Mutating a nanobody against a nuclear transport factor 2 family protein

The target was a nuclear transport factor 2 family protein from Gammaproteobacteria, possibly one domain of a longer chain.

Target sequence: MNDSKKLEHFLHVQVEHWNKGDKEGFLGCYRDIAENGLDIEYVGYPKADPWVTLNAMWDQEREKIRIDILAAIVSGNEAACHHRNNRTTGEPATHTIELYKFENGHLSARYFIGR

The site examined here was formed by helices, strands and loops, and it mixed aromatic and aliphatic side chains with polar and charged ones. The binder was a nanobody of 119 residues, numbered sequentially rather than by an antibody scheme, with three binding loops, CDR1, CDR2 and CDR3.

Starting nanobody: QVQLAETGGGLVQPGGARTLSCAASESKLIIANMGWYRQAPGKPRELVAEIDISGRAYYGDSLKGRFTISRDNAANTVNLQMNNLAPEDTALYYCNAGVILGLSLLRYWGQGTQVTVSS

This is the structural model for those sequences.
């Protein structure tokens, strides 16, 4: 399976596990694709441990947010995603733009988060 | 969630100096920017200074170079050194922080600390 197909599969599966409330599936899809490393960056801020970041994201946001993928565009080993983060409490949705690069078993994710 | 605790306010004579300090209560989150705003009676709240995690500072136009902001990322604290204070600096000074919380960037505010410059 080429990198483009692996990346496209990952983009959808991670959201599927998030919406189903399956933490082990969510973390597992990151472990599976990022065999040689994972970087997660909030654009404009220093990088932190990616696994601490993913666990914090789950623990703090999972029960509050259901994710819709509004767009996911894969070009070679890179992707850009637009997520709508719907709040289960009826508050206005927020939006994220996520850029991914996948190469040689290394996944880099860069998040643009809105107010 | 995040609480901001301001210290250092009080009464000061014209020409005097004072340092305000603010500490954030949460150490596990990315605190993107910290800063100070002030509000004098009958005036809108205005930016005093803001400093990002890399140490870049941004100052409000009305300060005339008298104020210096600094930040200790390890302690999640921000300090505002105020020099050559004048009655026009009398205001309630608010600490503020932008915090990355999961998929969101949220703004938090302290309750404020009063600085009064007696004429």
């Amino acid at each position: 399976m080429n990198d483009s197909k692996k990346l496209e599969h990952f983009l959808h599966v991670q959201v599927e596990h998030w919406n189903k409330g399956d933490k082990e599936g969510f973390l597992g899809c990151y472990r599976d694709i990022a065999e040689n490393g994972l970087d997660i960056e909030y654009v404009g801020y220093p990088k932190a441990d990616p696994w601490v970041t993913l666990n914090a994201m789950w623990d703090q946001e999972r029960e509050k947010i259901r994710i819709d993928i509004l767009a996911a565009i894969v070009s070679g080993n890179e992707a850009a995603c637009h997520h709508r983060n719907n709040r289960t409490t009826g508050e206005p949705a927020t939006h994220t733009i996520e850029l991914y690069k996948f190469e040689n078993g290394h996944l880099s994710a860069r998040y643009f988060i809105g107010r | 969630q995040v609480q901001l605790a301001e210290t250092g306010g009080g009464l000061v004579q014209p020409g005097g100096a004072r340092t305000l300090s603010c500490a954030a209560s949460e150490s596990k989150l990315i605190i993107a920017n910290m800063g100070w705003y002030r509000q004098a009676p009958g005036k809108p709240r205005e930016l005093v200074a803001e400093i990002d995690i890399s140490g870049r500072a941004y100052y409000g136009d009305s300060l005339k170079g008298r104020f210096t902001i600094s930040r200790d990322n390890a302690a999640n604290t921000v300090n505002l050194q105020m020099n050559n204070l004048a009655p026009e600096d009398t205001a309630l000074y608010y600490c503020n922080a932008g915090v990355i919380l999961g998929l969101s960037l949220l703004r938090y505010w302290g309750q404020g600390t009063q600085v009064t410059v007696s004429s």

Every structure and outcome here came from computational prediction, and none was measured in an assay. Each round made mutations in the nanobody and compared the variant with the running best.

Round 1 put threonine in place of Ile31 and aspartate in place of Asn33, both in CDR1, and tryptophan in place of Gly98 in CDR3. The old residues had no assignable contacts, because the starting nanobody could not be placed reliably on the target. The modelled interface improved, and the variant became the running best. Asp33 formed a salt bridge with the target's Arg115, Trp98 lay against the same arginine, and Thr31 grazed target Tyr45. A carboxylate and an aromatic ring both suit arginine and may have anchored the nanobody, although no single mutation could be credited.

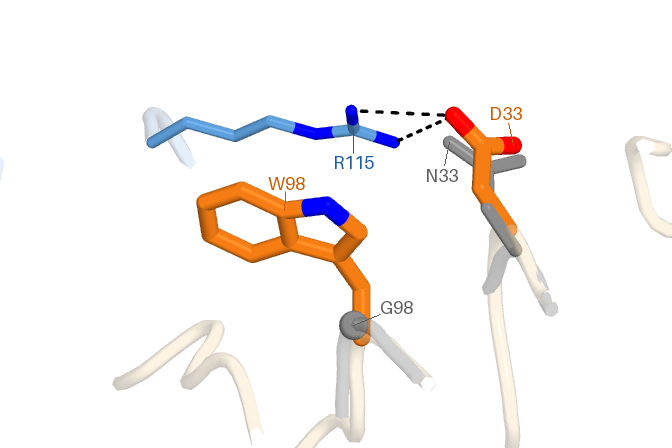
Aspartate in place of Asn33 and tryptophan in place of Gly98 near target Arg115, with the old binder laid onto the new pose; in close-ups, old side chains are gray, new ones orange and target residues blue. In every panel, a dashed line is a polar contact in that particular model; the discussion ignores those that don't recur across predictions.

Round 2 tried serine in place of Leu103, a CDR3 residue nestled against the target's Trp18, Met57 and Ile65. Predicted affinity decreased, and leucine stayed. The serine made a hydrogen bond to target Asn85, but the hydrophobic contacts vanished and neighboring loop residues changed partners. A small hydroxyl group was probably poor compensation for uncovering a nonpolar patch.

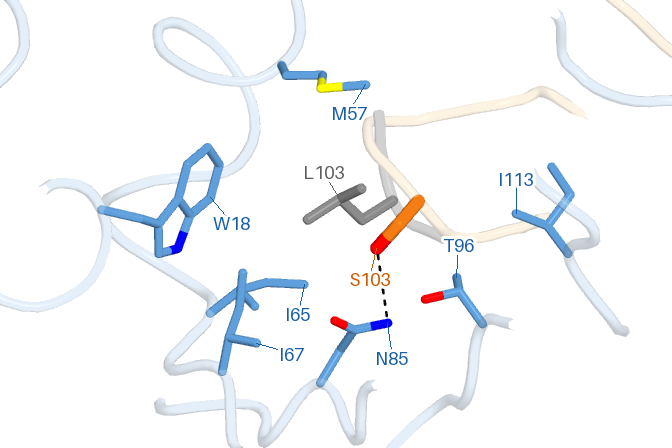
Serine in place of Leu103, with target Trp18, Met57, Ile65 and Asn85.

Round 3 put tryptophan in place of the same Leu103. The modelled interface was essentially unchanged, so the running best stood. The indole kept contact with target Trp18 and Met57 and reached Ile67 and Tyr111, while the loop lost three hydrogen bonds and gained one. The patch apparently had room for a larger hydrophobic group, but any extra packing may have been offset by those losses.

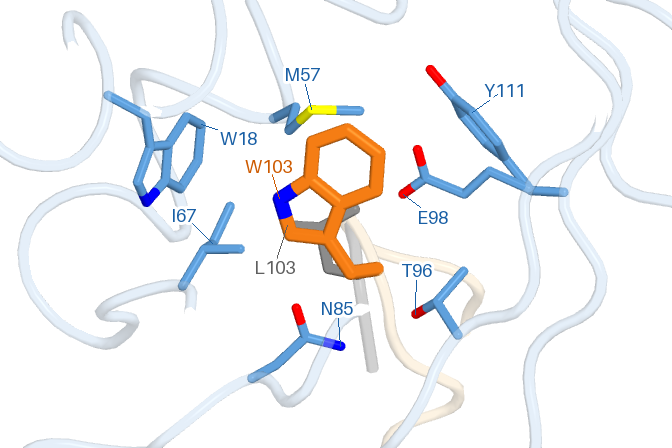
Tryptophan in place of Leu103, with target Trp18, Met57, Ile67 and Tyr111.

Round 4 introduced phenylalanine in place of Gly102 and glutamate in place of Ser104, both in CDR3. The glycine backbone had hydrogen bonded to target Tyr42 and Gln60, and the serine to Glu61 and Arg87. The pair was predicted to stabilize the complex and was carried forward. Phe102 kept the bond to Tyr42 and spread over the target's helical residues Thr53, Ala56, Met57, Gln60 and Glu61. Glu104 made salt bridges to target Lys64 and Arg87, though it sat near the like charge of Glu61. Elsewhere, the nanobody's Glu50 paired with target Arg115. Covering surface that glycine left bare was a plausible benefit, but the two mutations were not separated.

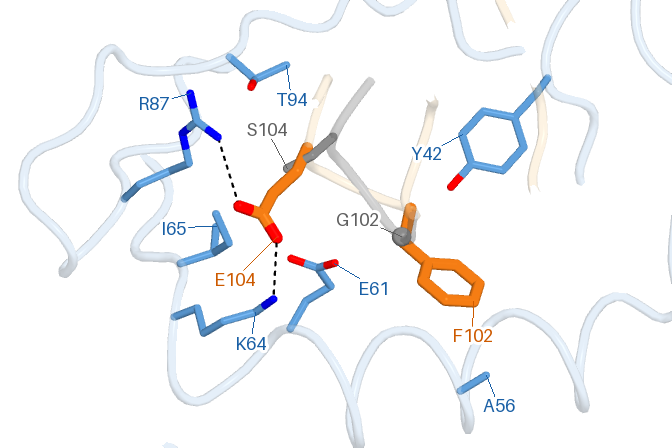
Phenylalanine in place of Gly102 and glutamate in place of Ser104, with target Tyr42, Ala56, Glu61, Lys64 and Arg87.

Round 5 combined asparagine in place of Leu103 with histidine in place of Glu104, altering the residues that met the target's Trp18 patch and its Lys64 and Arg87. The modelled interface deteriorated, and both were discarded. The pose shifted: Asn103 hydrogen bonded to target Thr96 and Glu98, His104 moved against Met57, Ile65 and Asn85, and Phe102 lost much of its packing. As with serine, a polar residue at 103 may have failed to hold the loop on the patch.

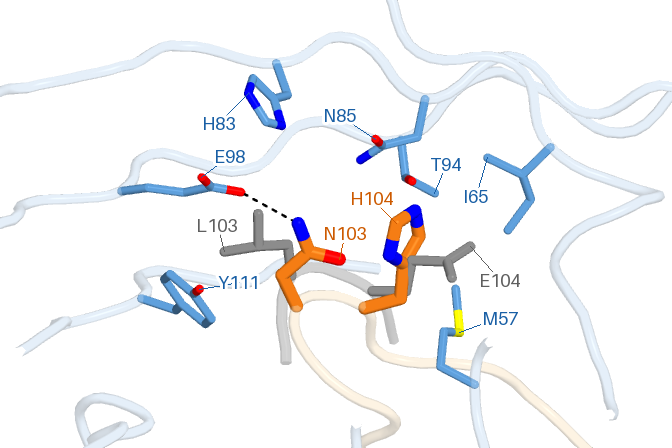
Asparagine in place of Leu103 and histidine in place of Glu104 near target Met57, Ile65, Asn85 and Glu98, with the old binder laid onto the new pose.

Round 6 placed tyrosine in place of Asp33, isoleucine in place of Phe102 and aspartate in place of Glu104. The old residues had engaged the target's Arg115, its helix around Met57, and its Lys64 and Arg87, respectively. Predicted affinity decreased sharply, and the variant was dropped. No reliable pose remained to inspect. Removing a charge, replacing a ring and shortening a side chain could each have contributed.

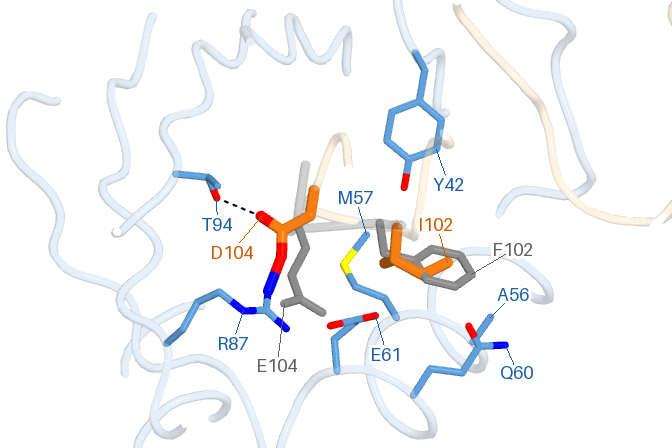
Isoleucine in place of Phe102 and aspartate in place of Glu104, with target Met57, Gln60, Glu61 and Arg87.

Round 7 tested leucine in place of Phe102 and serine in place of Leu103, two neighbors that together covered the target surface around Met57 and Trp18. The mutations were predicted to destabilize the complex greatly and were not kept. The nanobody again had no dependable placement. Serine had already been unfavorable alone, so the cost of leucine at 102 remained unknown.

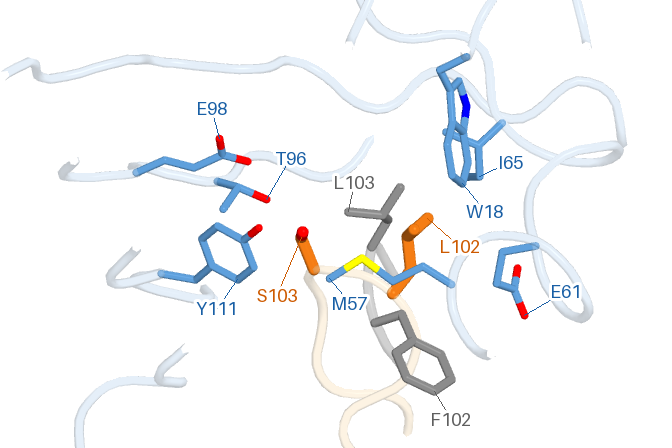
Leucine in place of Phe102 and serine in place of Leu103, with target Trp18, Met57, Glu61 and Ile65.

Round 8 used valine in place of Leu101, which rested on target Glu61, and glycine in place of Glu104, the partner of target Lys64 and Arg87. The modelled interface deteriorated severely, leaving the running best as it was. Without a trustworthy pose, contacts offered no explanation. Glycine's flexibility or valine's branching close to the backbone might have disturbed the shape of CDR3.

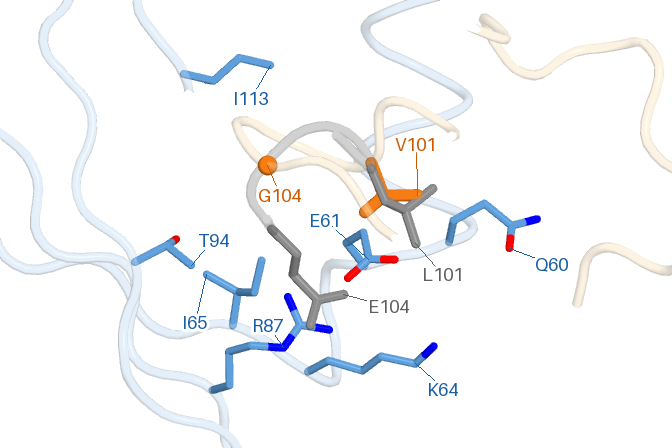
Valine in place of Leu101 and glycine in place of Glu104, with target Glu61, Lys64 and Arg87.

Round 9 made one mutation, glutamine in place of Asp33, the CDR1 residue paired with target Arg115. Predicted affinity decreased steeply, and aspartate was retained. This change alone left the binding arrangement undetermined. Glutamine is longer and uncharged, which suggested that a short acidic side chain helped to seat the nanobody beside the arginine.

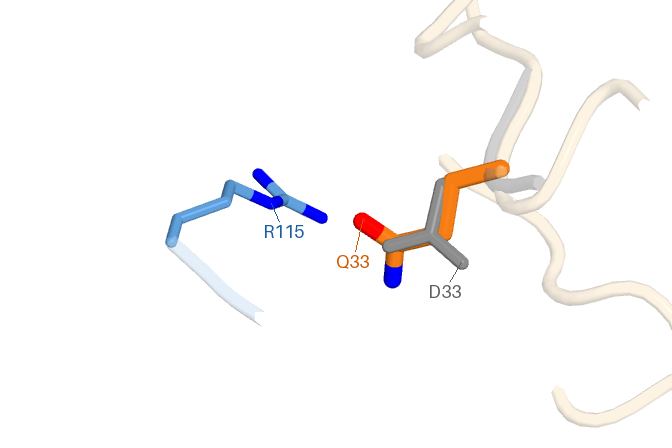
Glutamine in place of Asp33 near target Arg115, with the variant laid onto the earlier design's pose.

Round 10 brought arginine in place of Ile30 in CDR1 and tyrosine in place of Ile53 in CDR2. Both isoleucines had touched target Tyr45, and Ile30 also Tyr42. The modelled interface improved, giving a new running best. The new side chains kept the same partners, while the Leu103 backbone gained a hydrogen bond to target Glu61. Broader contact with the tyrosine rings was possible, but the contacts did not clearly explain the gain.

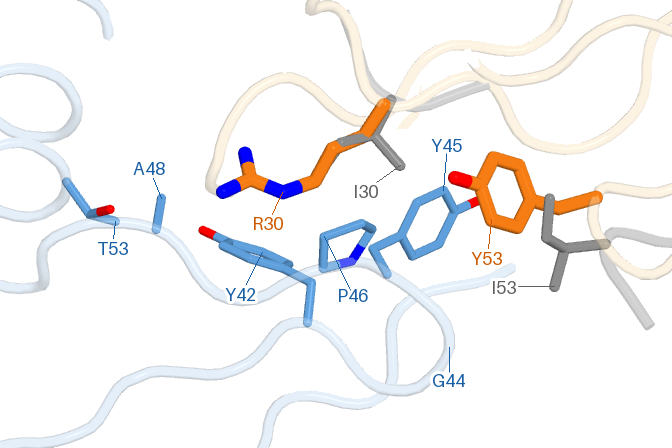
Arginine in place of Ile30 and tyrosine in place of Ile53, with target Tyr42, Gly44, Tyr45 and Pro46.

Round 11 set phenylalanine in place of Asp33, histidine in place of Tyr53 and phenylalanine in place of Leu103. In this running best, Asp33 had no consistent target contact, Tyr53 lay on target Tyr45, and Leu103 touched Trp18, Met57, Glu61 and Asn85. The combination was predicted to destabilize the complex strongly and was rejected. Yet all three found target partners: Phe33 met Arg115, His53 kept Tyr45 and bonded to the Gly44 backbone, and Phe103 occupied the Trp18 patch. The earlier rounds made the loss of Asp33 a suspect, though an unproven one.

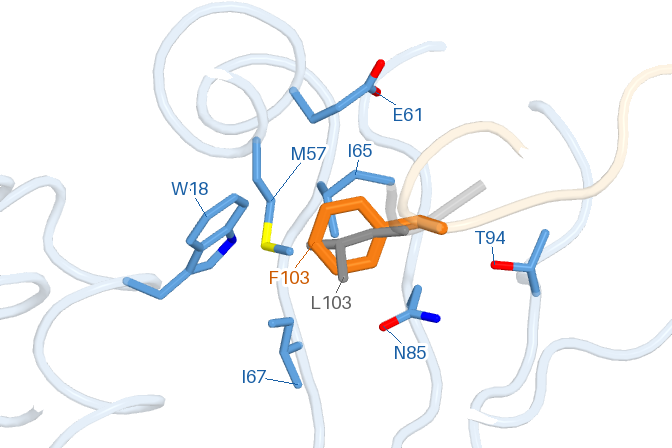
Phenylalanine in place of Leu103, with target Trp18, Met57, Ile65 and Asn85.

Round 12 paired phenylalanine in place of Tyr53, next to target Tyr45, with tyrosine in place of Glu104, which bridged to target Lys64 and Arg87. Predicted affinity decreased markedly, and neither was adopted. Phe53 touched target Tyr45 and Pro46. Tyr104 hydrogen bonded to target Glu61 and pressed against Ile65, Arg87 and Thr94, while the nanobody's Ile100, Phe102 and Leu103 each lost a contact. The bulky ring may have displaced CDR3, or the missing hydroxyl at 53 may have mattered.

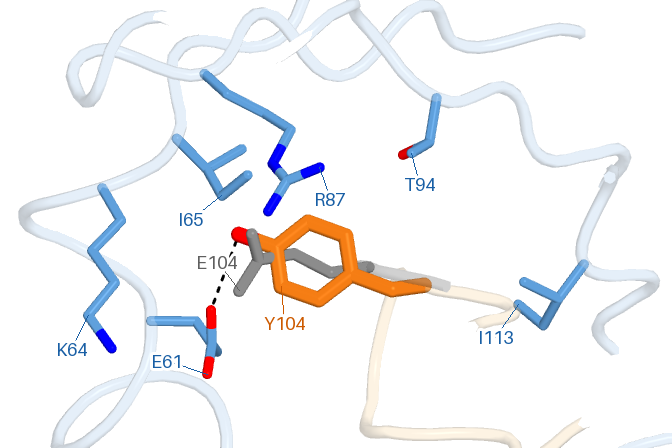
Tyrosine in place of Glu104, with target Glu61, Lys64, Ile65, Arg87 and Thr94.

Round 13 put serine in place of Glu104, restoring the original residue where glutamate had made two salt bridges while lying close to target Glu61. The modelled interface improved, and this became the running best. Ser104 hydrogen bonded to target Arg87, and the nanobody's Leu106 gained contact with Arg87 and Glu91. Relief of charge repulsion probably outweighed the lost salt bridges. The result also suggested that Phe102 had supplied the gain in round 4, although the background had since changed.

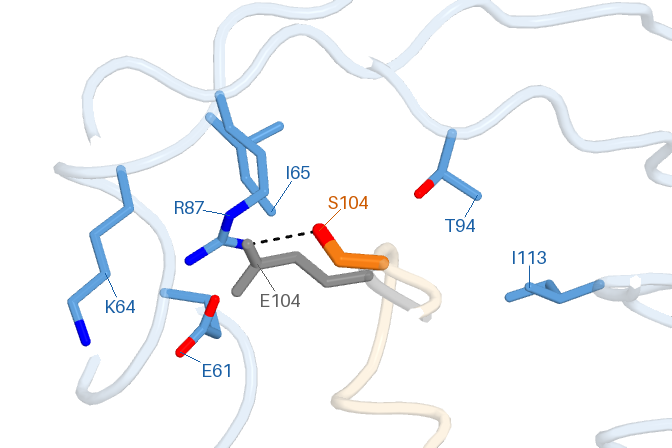
Serine in place of Glu104, with target Glu61, Lys64 and Arg87.

Round 14 tried isoleucine in place of Arg30, which lay against target Tyr42 and Tyr45, and lysine in place of Leu101, which only brushed target Glu61. Predicted affinity held about level, and the running best was kept. Ile30 retained Tyr45, and Lys101 made no salt bridge, merely skimming Glu61. Unless the effects cancelled, both positions were fairly tolerant, hinting that Tyr53 had mattered more than Arg30 in round 10.

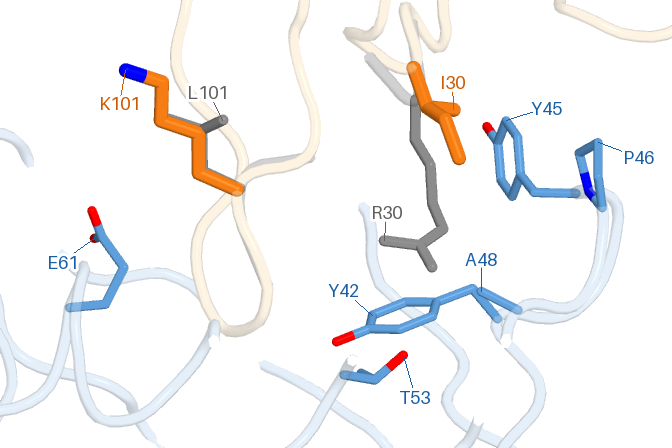
Isoleucine in place of Arg30 and lysine in place of Leu101, with target Tyr42, Tyr45 and Glu61.

Round 15 introduced phenylalanine in place of Tyr53 and glycine in place of Trp98, residues that rested on target Tyr45 and Arg115, respectively. The modelled interface deteriorated substantially, so both were set aside. Phe53 still lay along the target's Tyr45 loop, but Gly98 made no lasting contact, and Arg30 lost both its tyrosine partners. Uncovering the target arginine was a likely cost, although Phe53 had now appeared in two unfavorable variants.

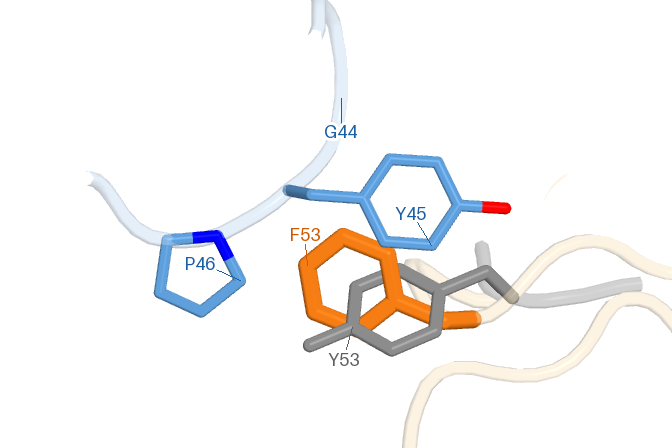
Phenylalanine in place of Tyr53, with target Gly44, Tyr45 and Pro46.

Round 16 combined isoleucine in place of Arg30, aspartate in place of Trp98 and glycine in place of Phe102. The old side chains had covered the target's Tyr42 and Tyr45, its Arg115, and its helix from Ala56 to Glu61. Predicted affinity decreased greatly, and the variant went no further. Ile30 kept both tyrosines. Asp98 formed a salt bridge to target Arg115, but the one from Glu50 disappeared, and Gly102 retained only its backbone bond to target Tyr42. Losing two large aromatic surfaces was the probable cause.

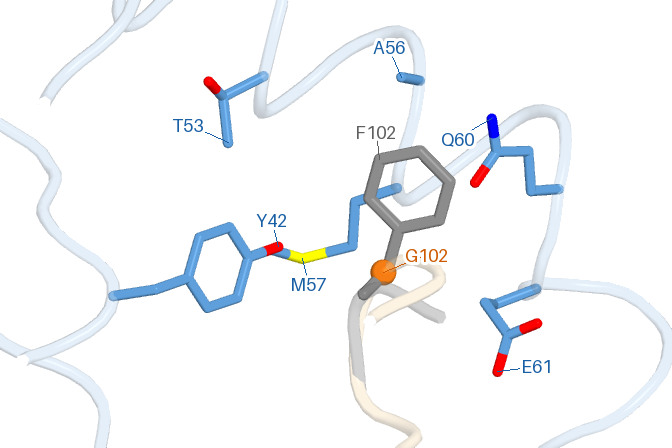
Glycine in place of Phe102, with target Tyr42, Ala56, Met57, Gln60 and Glu61.

Round 17 placed asparagine in place of Asp33, lysine in place of Glu50 in CDR2, and glutamate in place of Leu105 in CDR3. Both acids had formed salt bridges with target Arg115, while Leu105 lay on Gly114 and Arg115 and bonded through its backbone to Thr94. The set was predicted to destabilize the complex severely and was discarded. Asn33 hydrogen bonded to target Tyr45, Lys50 had no stable partner, and Glu105 paired with Arg115. One new salt bridge apparently could not replace two, particularly with a positive charge introduced nearby.

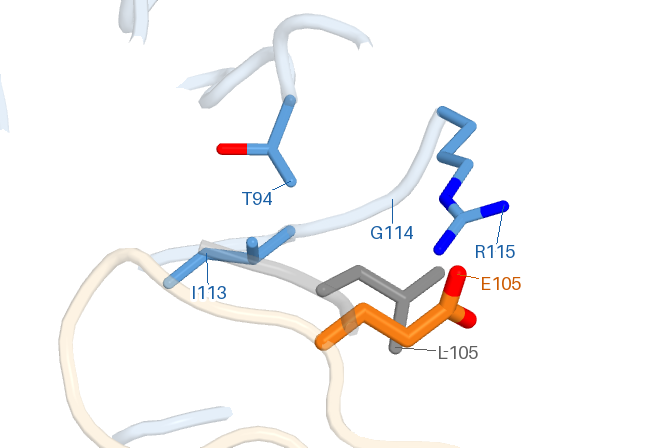
Glutamate in place of Leu105, with target Thr94, Ile113, Gly114 and Arg115.

The best design overall came from round 13. It carried Arg30, Thr31, Asp33, Tyr53, Trp98 and Phe102 as changes from the start, and its modelled interface was greatly improved and confidently placed.

Final nanobody: QVQLAETGGGLVQPGGARTLSCAASESKLRTADMGWYRQAPGKPRELVAEIDYSGRAYYGDSLKGRFTISRDNAANTVNLQMNNLAPEDTALYYCNAWVILFLSLLRYWGQGTQVTVSS

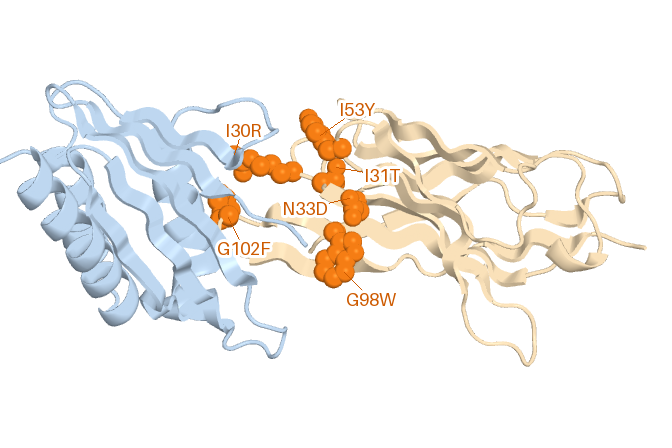
The final complex, with the target pale blue, the binder pale orange and side chains that differ from the start as orange spheres.

For this target, the predictions favored surrounding Arg115 with acidic groups from binder positions 33 and 50, a tryptophan at 98 and a leucine at 105, with Asp33 the best supported by an isolated mutation. They favored phenylalanine at 102 across the target helix and a sizeable hydrophobic residue at 103 against Trp18 and Met57, where tryptophan offered no advantage over leucine. Beside target Arg87 and Glu61, a small neutral hydrogen-bonding residue at 104 was preferred to glutamate. Binder Tyr53 and Ile100 covered target Tyr45, while positions 30 and 101 appeared more flexible in their needs. The predictions argued against removing the acid at 33, making 103 polar, or trading aromatic packing for extra salt bridges, although much of that evidence came from mutations tested together.